Residue changes at the interface between an antibody Fv and a HicA family toxin

The surface that the binder covers on this bacterial toxin, a HicA family protein of type II toxin-antitoxin systems, is mixed in character. Strands present basic, polar and hydrophobic side chains, a helix adds threonines and a glutamine, and charged loops lie at the edges. The binder is an antibody Fv, and its residues are numbered sequentially along each chain.

Target, HicA family toxin: MPKFPVDAPKQRVIKSLEILGFRVIREREHISMERENPDGTKTPLTMPNHSKIKASTLRTICTQAGISRDDFLNAYEKT

Starting binder, heavy and light variable domains: VH: QVQLVQSGAEVRKPGASVKVSCKASGDSFTLYANSWVRQAPGQGLEWMGSIITAFDSIAYAQKFQGRVTITADESTSTAYMELSSLRSEDTAIYYCARSTIYQMTLDSWGKGTLVTVSS VL: DIQMTQSPSTLSASIGDRVTITCRASEGIRYFLAWYQQKPGKAPKLLIYKASTLQSGAPSRFSGSGSGTDFTLTISSLQPDDFATYYCQQFYSDGETFGGGTKLEIK

The two are predicted to dock like this:
Amino acid sequence: MPKFPVDAPKQRVIKSLEILGFRVIREREHISMERENPDGTKTPLTMPNHSKIKASTLRTICTQAGISRDDFLNAYEKT
Amino acid sequence: QVQLVQSGAEVRKPGASVKVSCKASGDSFTLYANSWVRQAPGQGLEWMGSIITAFDSIAYAQKFQGRVTITADESTSTAYMELSSLRSEDTAIYYCARSTIYQMTLDSWGKGTLVTVSS
Amino acid sequence: DIQMTQSPSTLSASIGDRVTITCRASEGIRYFLAWYQQKPGKAPKLLIYKASTLQSGAPSRFSGSGSGTDFTLTISSLQPDDFATYYCQQFYSDGETFGGGTKLEIK
């Protein structure tokens, strides 16, 4: 079973989430992102504004946004 | 349903520090943000800061930057707020509150901890 | 930090009245706005989030509207349980900030 990357670069994580349809709304101590879903609903997401993102943090981000591990890792490989 | 149990009332002199605790029971501690909001007598609500343990991150209100320290202990499901260099205008009820990571709205609140700063 | 200006600061109304409370942000916050109700001696209680979504368990006479900078909380028919202080809060960015509050009093 493929695992989340260890200490993923912030910008690569952001690009991965952008491939999945999210866009950055605002950046401060936390980064707020949002995706508009096909049914018209919106999925918000918050991530830490750290240079490196821990694997456990990636799991939490994906859980909160309803992103499967496979979908995230597939997007991550494209960046 | 989470319950947030705060530590008891405190009395301090100006210049001292106070540390208030907030223990969560029921739900997982790490899936939420823990926020601190105070209310001086007869006044409105004032957000002080939040900690997200899953992100190892903390945000502080600009007004309190440098005087407030927010920490958490996952093993005891307890968040802490310490306010230093106390002044009489810091007399207030200090609430802990909780939000989901994705919405950050404060859907669960403790009963508050009265902190009185007097000479 | 984003500043939230709430009006009126005090509102007197009678049971059965339609009540409107407003909140304005110093910069655009899209729909990232929540409303809280607080009764004397009690902690605040989440009433509405995402500007217009009613919190589970909140009475249907409460509704929220607005986006961007201007937001409204409406109580369609005021009940005795609704006399309280109401606060808005933005959660668009770090440094979550509250409006100054609106105390709703019995006329």

In the starting model the heavy chain covers the target's T46–P48 strand and the helix around T57–Q64. Heavy F55 packs there on T46, M47, P48, T57, T60 and I61, and heavy D56 forms a salt bridge with K54. The light chain faces I25, R26, E29 and E34. All structures and outcomes here are computed, not measured: a structure prediction model's scoring of the interface decides each effect on binding. Each variant is built on the running best, which changes only when a variant is predicted to improve on it.

When introduced into this binder, light F32L + light Y92K impairs predicted binding to the target, so the starting design remains the running best. Before the change, Y92 packs on I25 and R26 of the target, while F32 has no steady contact. The variant gives no reliable pose, so its new contacts are unknown. Both mutations remove an aromatic ring, and lysine also brings positive charge towards R26, a plausible cost; the two effects are not separated.

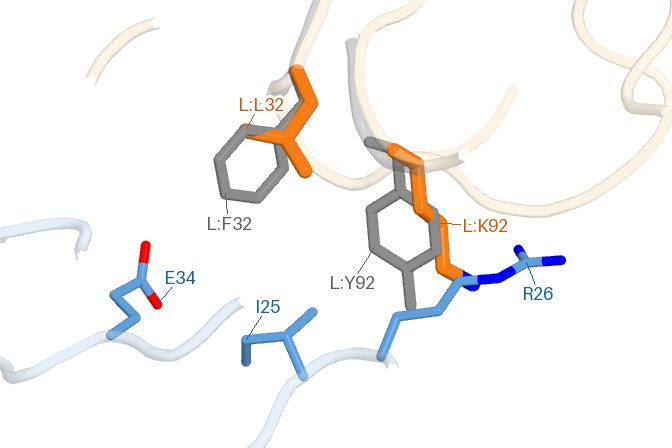
Light F32L and Y92K, with the variant laid onto the earlier design's pose, near target I25, R26 and E34; the old side chains are gray, the new ones orange and the target's residues blue. Dashes in these pictures mark polar contacts in a single prediction; the text counts only contacts that most of the models share.

Heavy S57G pushes predicted binding downward, and the running best stands. S57 hydrogen-bonds to H30 of the target and packs against it. Glycine has no side chain with which to do either, which probably explains the loss, although the variant's own pose is unclear.

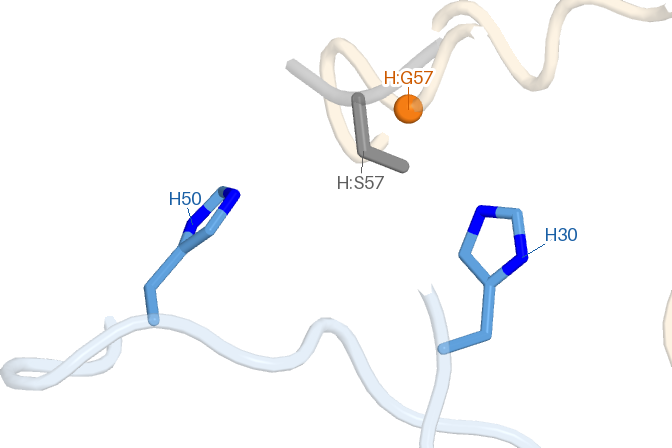
Heavy S57G, near target H30 and H50.

For light Y31K and predicted binding to the target, the direction is downward; the mutation is not kept. Y31 hydrogen-bonds to E34 and packs on it. Lysine could in principle attract this acid, but the model settles on no dependable pose. The likely cost is the tyrosine's ring, which lysine's flexible chain does not replace.

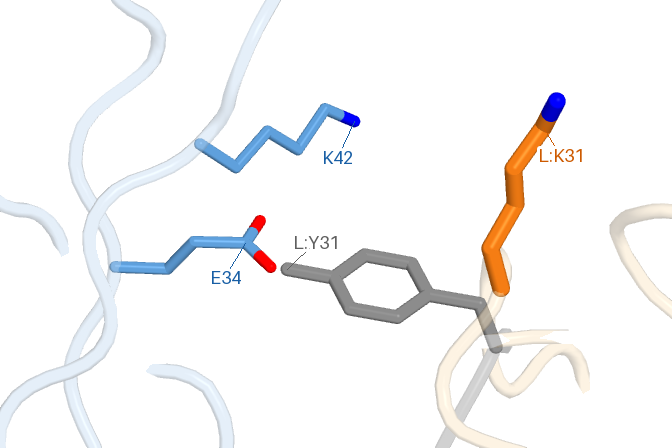
Light Y31K, near target E34 and K42.

Binding to the target is what is examined for the heavy Y102N variant, and the predicted result is a large gain over the running best, which it replaces. Y102 only packs on Q64 of the target. N102 packs on P44, and its side chain hydrogen-bonds to the backbone of Q64. Nearby contacts shift too: heavy F55 gains H30 but loses T60, and light R30 exchanges its salt bridge with E34 for a hydrogen bond to the backbone of I25. The small polar amide appears to suit this spot better than the bulky ring.

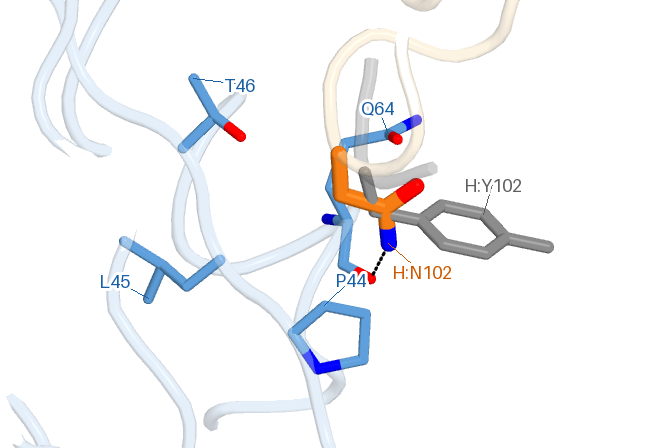
Heavy Y102N, near target P44, L45, T46 and Q64.

When introduced into this binder, light F32L + light F91Y impairs predicted binding to the target, and the running best is unchanged. In that design F32 packs on R26 and S32, and the backbone of F91 hydrogen-bonds to R26. Neither L32 nor Y91 keeps a steady contact. Light R30 regains its salt bridge with E34, which evidently does not compensate. Loss of the F32 ring may contribute, but the pair leaves each share open.

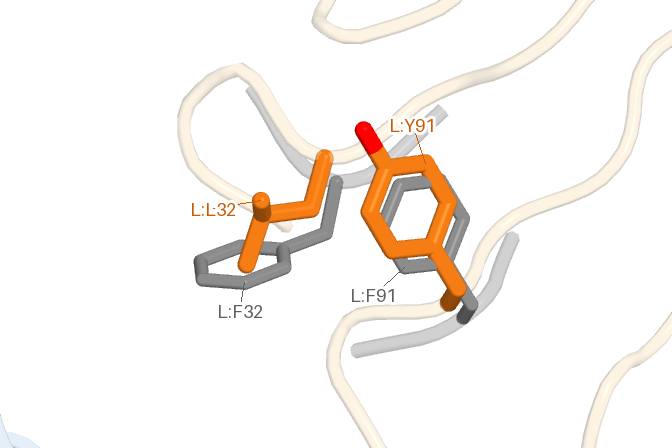
Light F32L and F91Y, with the old binder laid onto the new pose and no target residue close enough to be drawn.

Heavy I52T + heavy F55S pushes predicted binding sharply downward, and neither mutation is carried forward. I52 makes only marginal contact with H30, whereas F55 packs on H30, T46, M47, P48 and T57. Serine is too small and polar to fill the space of that ring, which may account for much of the loss. The variant has no trustworthy pose, and the two mutations are not tested apart.

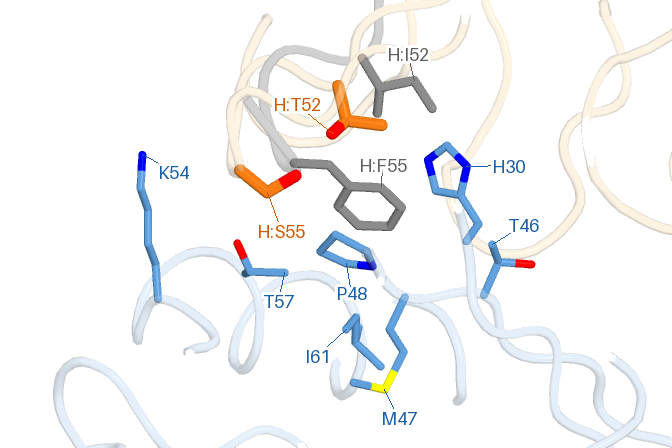
Heavy I52T and F55S, near target H30, T46, M47, P48, K54, T57 and I61.

For heavy N102Y + light F32Y and predicted binding to the target, the direction is strongly downward, so N102 and F32 stay. Heavy Y102 packs on P44 and Q64 but loses the asparagine's hydrogen bond to the backbone of Q64. Light Y32 hydrogen-bonds to E34 but gives up packing on R26 and S32. The salt bridge between light E27 and R28 also disappears. Restoring tyrosine at heavy 102 undoes a mutation that helped alone, so it probably matters here; the part played by F32Y is unknown.

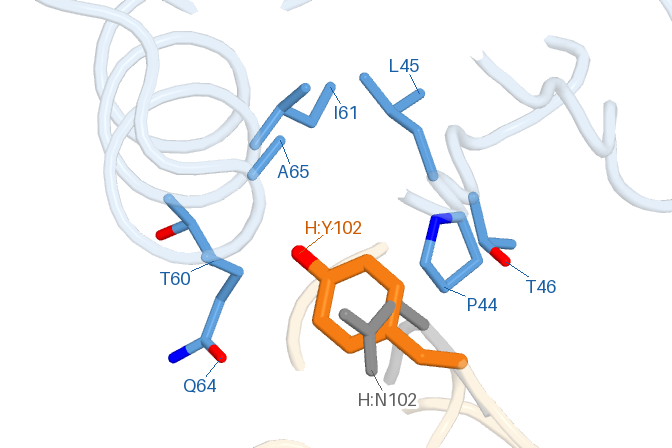
Heavy N102Y, near target P44, L45, T46, T60, I61, Q64 and A65.

Binding to the target is what is examined for the heavy S57D + heavy Q103L variant, and the predicted result is rough parity with the running best, which is retained. D57 hydrogen-bonds to H30 and H50, where S57 made only slight contact, and L103 packs on P44. These added contacts bring no clear predicted benefit, and the contacts do not say why.

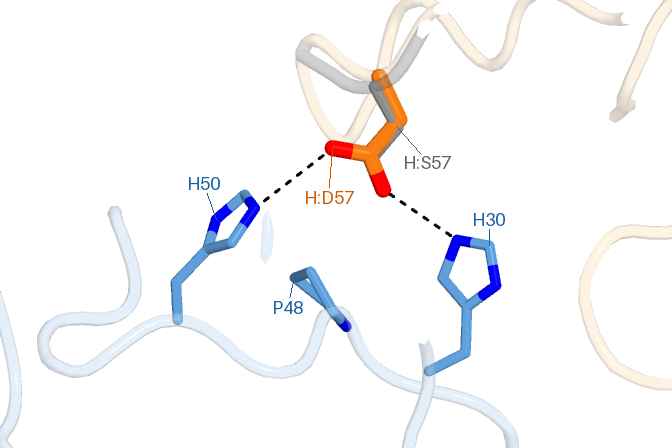
Heavy S57D, near target H30, P48 and H50.

When introduced into this binder, light Y31I + light S93E impairs predicted binding to the target, and the running best holds. Y31 packs on I25 and hydrogen-bonds to E34; I31 has no steady contact. S93 packs on R28, while E93 barely reaches R28 and E29, and light F32 loses its packing on R26 and S32. Isoleucine lacks tyrosine's ring and hydroxyl, a likely part of the cost, though S93E may share it.

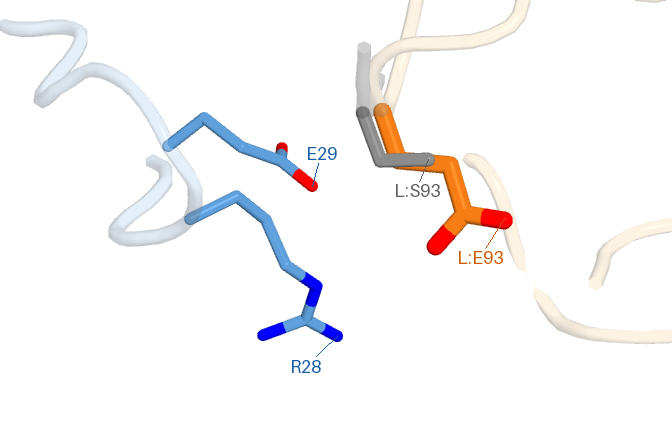
Light S93E, near target R28 and E29.

Heavy T100P + light D94N pushes predicted binding upward, and this variant becomes the running best. At heavy 100, both threonine and proline only graze Q64. At light 94, the backbone hydrogen bond to E29 and the packing on it persist, but asparagine removes a negative charge that sat close to the acidic E29. Less repulsion is one possible reason; the pair does not show which mutation matters.

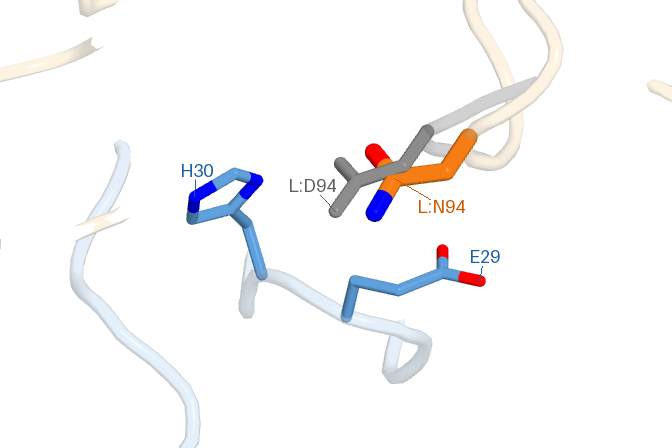
Light D94N, near target E29 and H30.

For heavy F55W + light N94L and predicted binding to the target, the direction is strongly downward, and both are dropped. W55 packs on the same five target residues as F55, and L94 keeps its contacts with E29 while adding H30. What disappears is nearby: the backbone hydrogen bonds from heavy A54 to T57 and from heavy I101 to T46. The larger tryptophan may disturb this close fit, but L94 cannot be excluded.

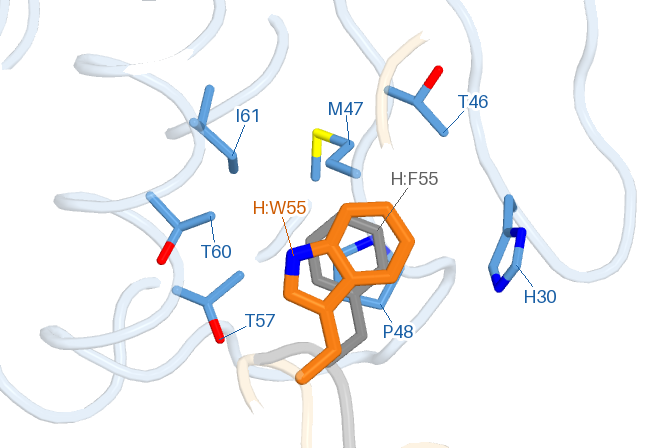
Heavy F55W, near target H30, T46, M47, P48, T57, T60 and I61.

Binding to the target is what is examined for the heavy F55I + light S93R variant, and the predicted result is a large loss relative to the running best, which stays in place. F55 packs on H30, T46, M47, P48 and T57, and S93 packs on R28. No clear pose emerges for the variant. Isoleucine is hydrophobic but not aromatic, so the missing ring may matter; arginine near R28 may add repulsion.

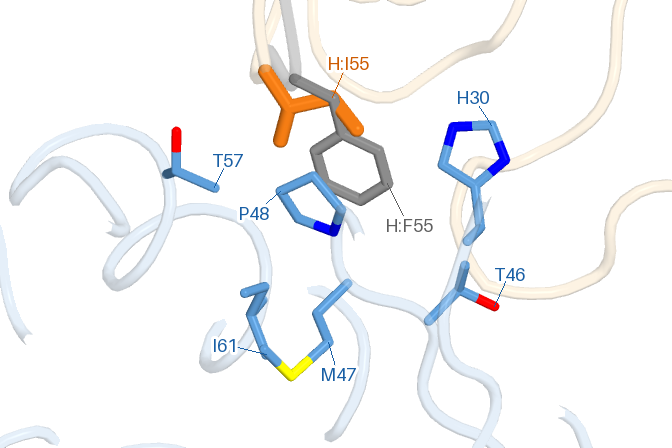
Heavy F55I, with the variant laid onto the earlier design's pose, near target H30, T46, M47, P48, T57 and I61.

When introduced into this binder, heavy M104E + light R30L improves predicted binding to the target, and the pair is carried forward. M104 hardly meets H30 and T46, whereas E104 forms a salt bridge with R26 and a hydrogen bond to T46. L30 makes less contact than R30, losing the hydrogen bond to the backbone of I25. The new opposite-charge pairing at R26 is the likelier source of the gain, though the mutations are not separated.

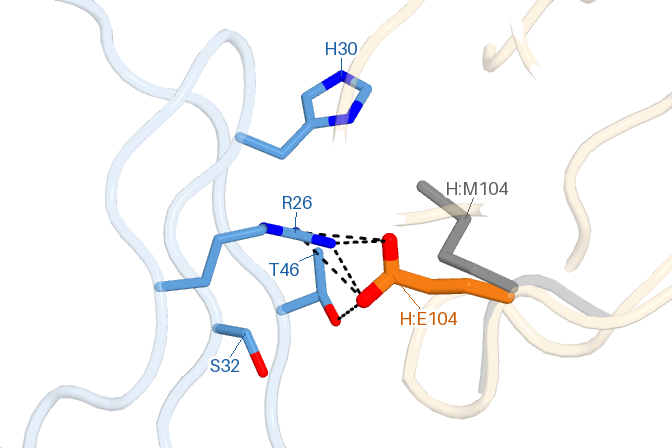
Heavy M104E, near target R26, H30, S32 and T46.

Light N94D pushes predicted binding essentially nowhere, so N94 stays. Aspartate keeps the backbone hydrogen bond to E29 and the packing on it, but returns a like charge beside that acid. The unchanged contacts probably dominate, and the charge seems to matter little here.

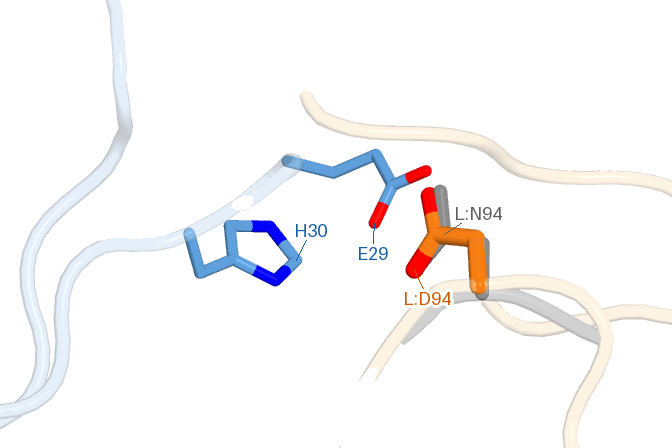
Light N94D, near target E29 and H30.

For heavy Q103L + light G95L and predicted binding to the target, the direction is upward, and the variant becomes the running best. L103 only just meets P44, and L95 has no steady contact. Elsewhere, heavy I101 gains packing on T46 and light L30 on I25, while light S93 loses R28. These modest shifts do not clearly explain the gain, nor assign it to either leucine.

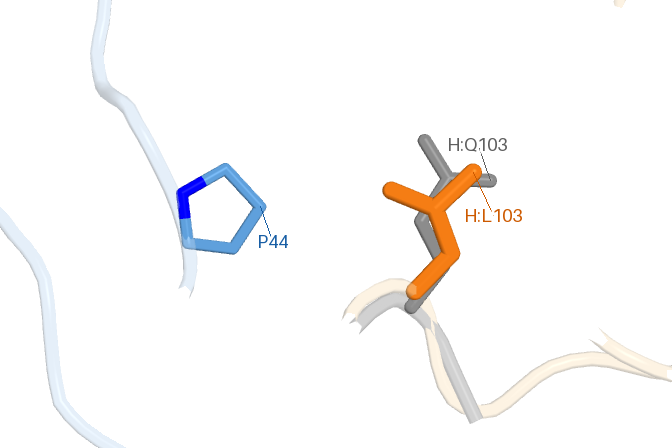
Heavy Q103L, near target P44.

Binding to the target is what is examined for the heavy F55R + light F32R variant, and the predicted result is a large loss relative to the running best, which is kept. F55 packs on H30, T46, M47, P48 and T57, and F32 on I25, R26 and S32. The variant yields no convincing pose. Replacing two hydrophobic rings with positive charges, one of them near R26, is a plausible cause, but the shares are unresolved.

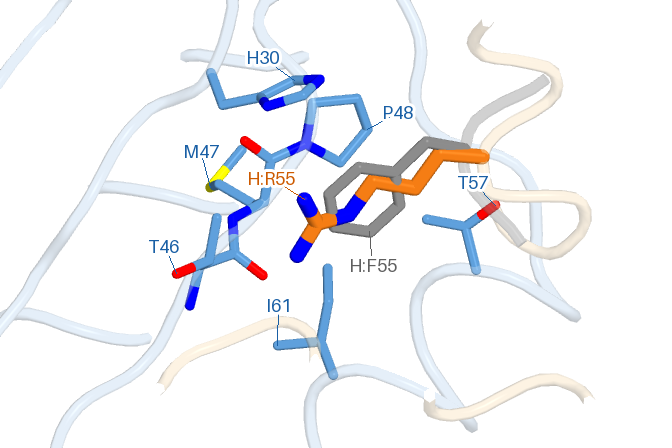
Heavy F55R, with the variant laid onto the earlier design's pose, near target H30, T46, M47, P48, T57 and I61.

The overall best is therefore the variant that added heavy Q103L + light G95L. Relative to the start it carries heavy T100P, Y102N, Q103L and M104E, and light R30L, D94N and G95L. Its binding is predicted to be far better than the starting design's, and its modelled interface is confident.

Final binder, heavy and light variable domains: VH: QVQLVQSGAEVRKPGASVKVSCKASGDSFTLYANSWVRQAPGQGLEWMGSIITAFDSIAYAQKFQGRVTITADESTSTAYMELSSLRSEDTAIYYCARSPINLETLDSWGKGTLVTVSS VL: DIQMTQSPSTLSASIGDRVTITCRASEGILYFLAWYQQKPGKAPKLLIYKASTLQSGAPSRFSGSGSGTDFTLTISSLQPDDFATYYCQQFYSNLETFGGGTKLEIK

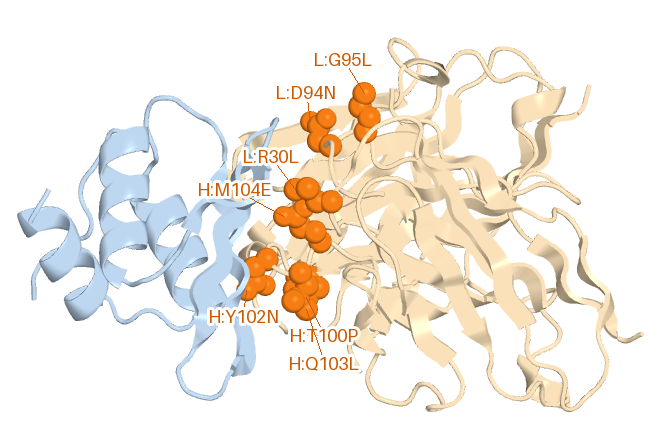
The whole final complex, with the target pale blue, the binder pale orange and the side chains that differ from the start shown as orange spheres.

The predictions favor a binder that places an aromatic ring at heavy 55, over H30, T46–P48 and T57 of the target. Serine, tryptophan, isoleucine and arginine there all accompany large predicted losses, though always alongside a second mutation. Heavy 102 favors asparagine, whose side chain reaches the backbone of P44 and Q64 in the final model; this is the best-supported gain, since Y102N is tested alone. Heavy 57 needs a side chain that can hydrogen-bond to H30: glycine is predicted to be worse, while aspartate, tested with Q103L, is about equal to serine. An acid at heavy 104 suits R26, with the caveat that it arrived with light R30L. On the light chain, tyrosine at 31 serves I25 and E34, and phenylalanine at 32 packs on I25, R26 and S32; every replacement tried at either position falls in a losing variant, but only Y31K is tested alone. Light 94 tolerates asparagine or aspartate, consistent with its backbone making the hydrogen bond to E29. The changes to avoid are those that strip rings from heavy 55 or light 31 and 32, and, more tentatively, those that bring positive charge towards R26 and R28.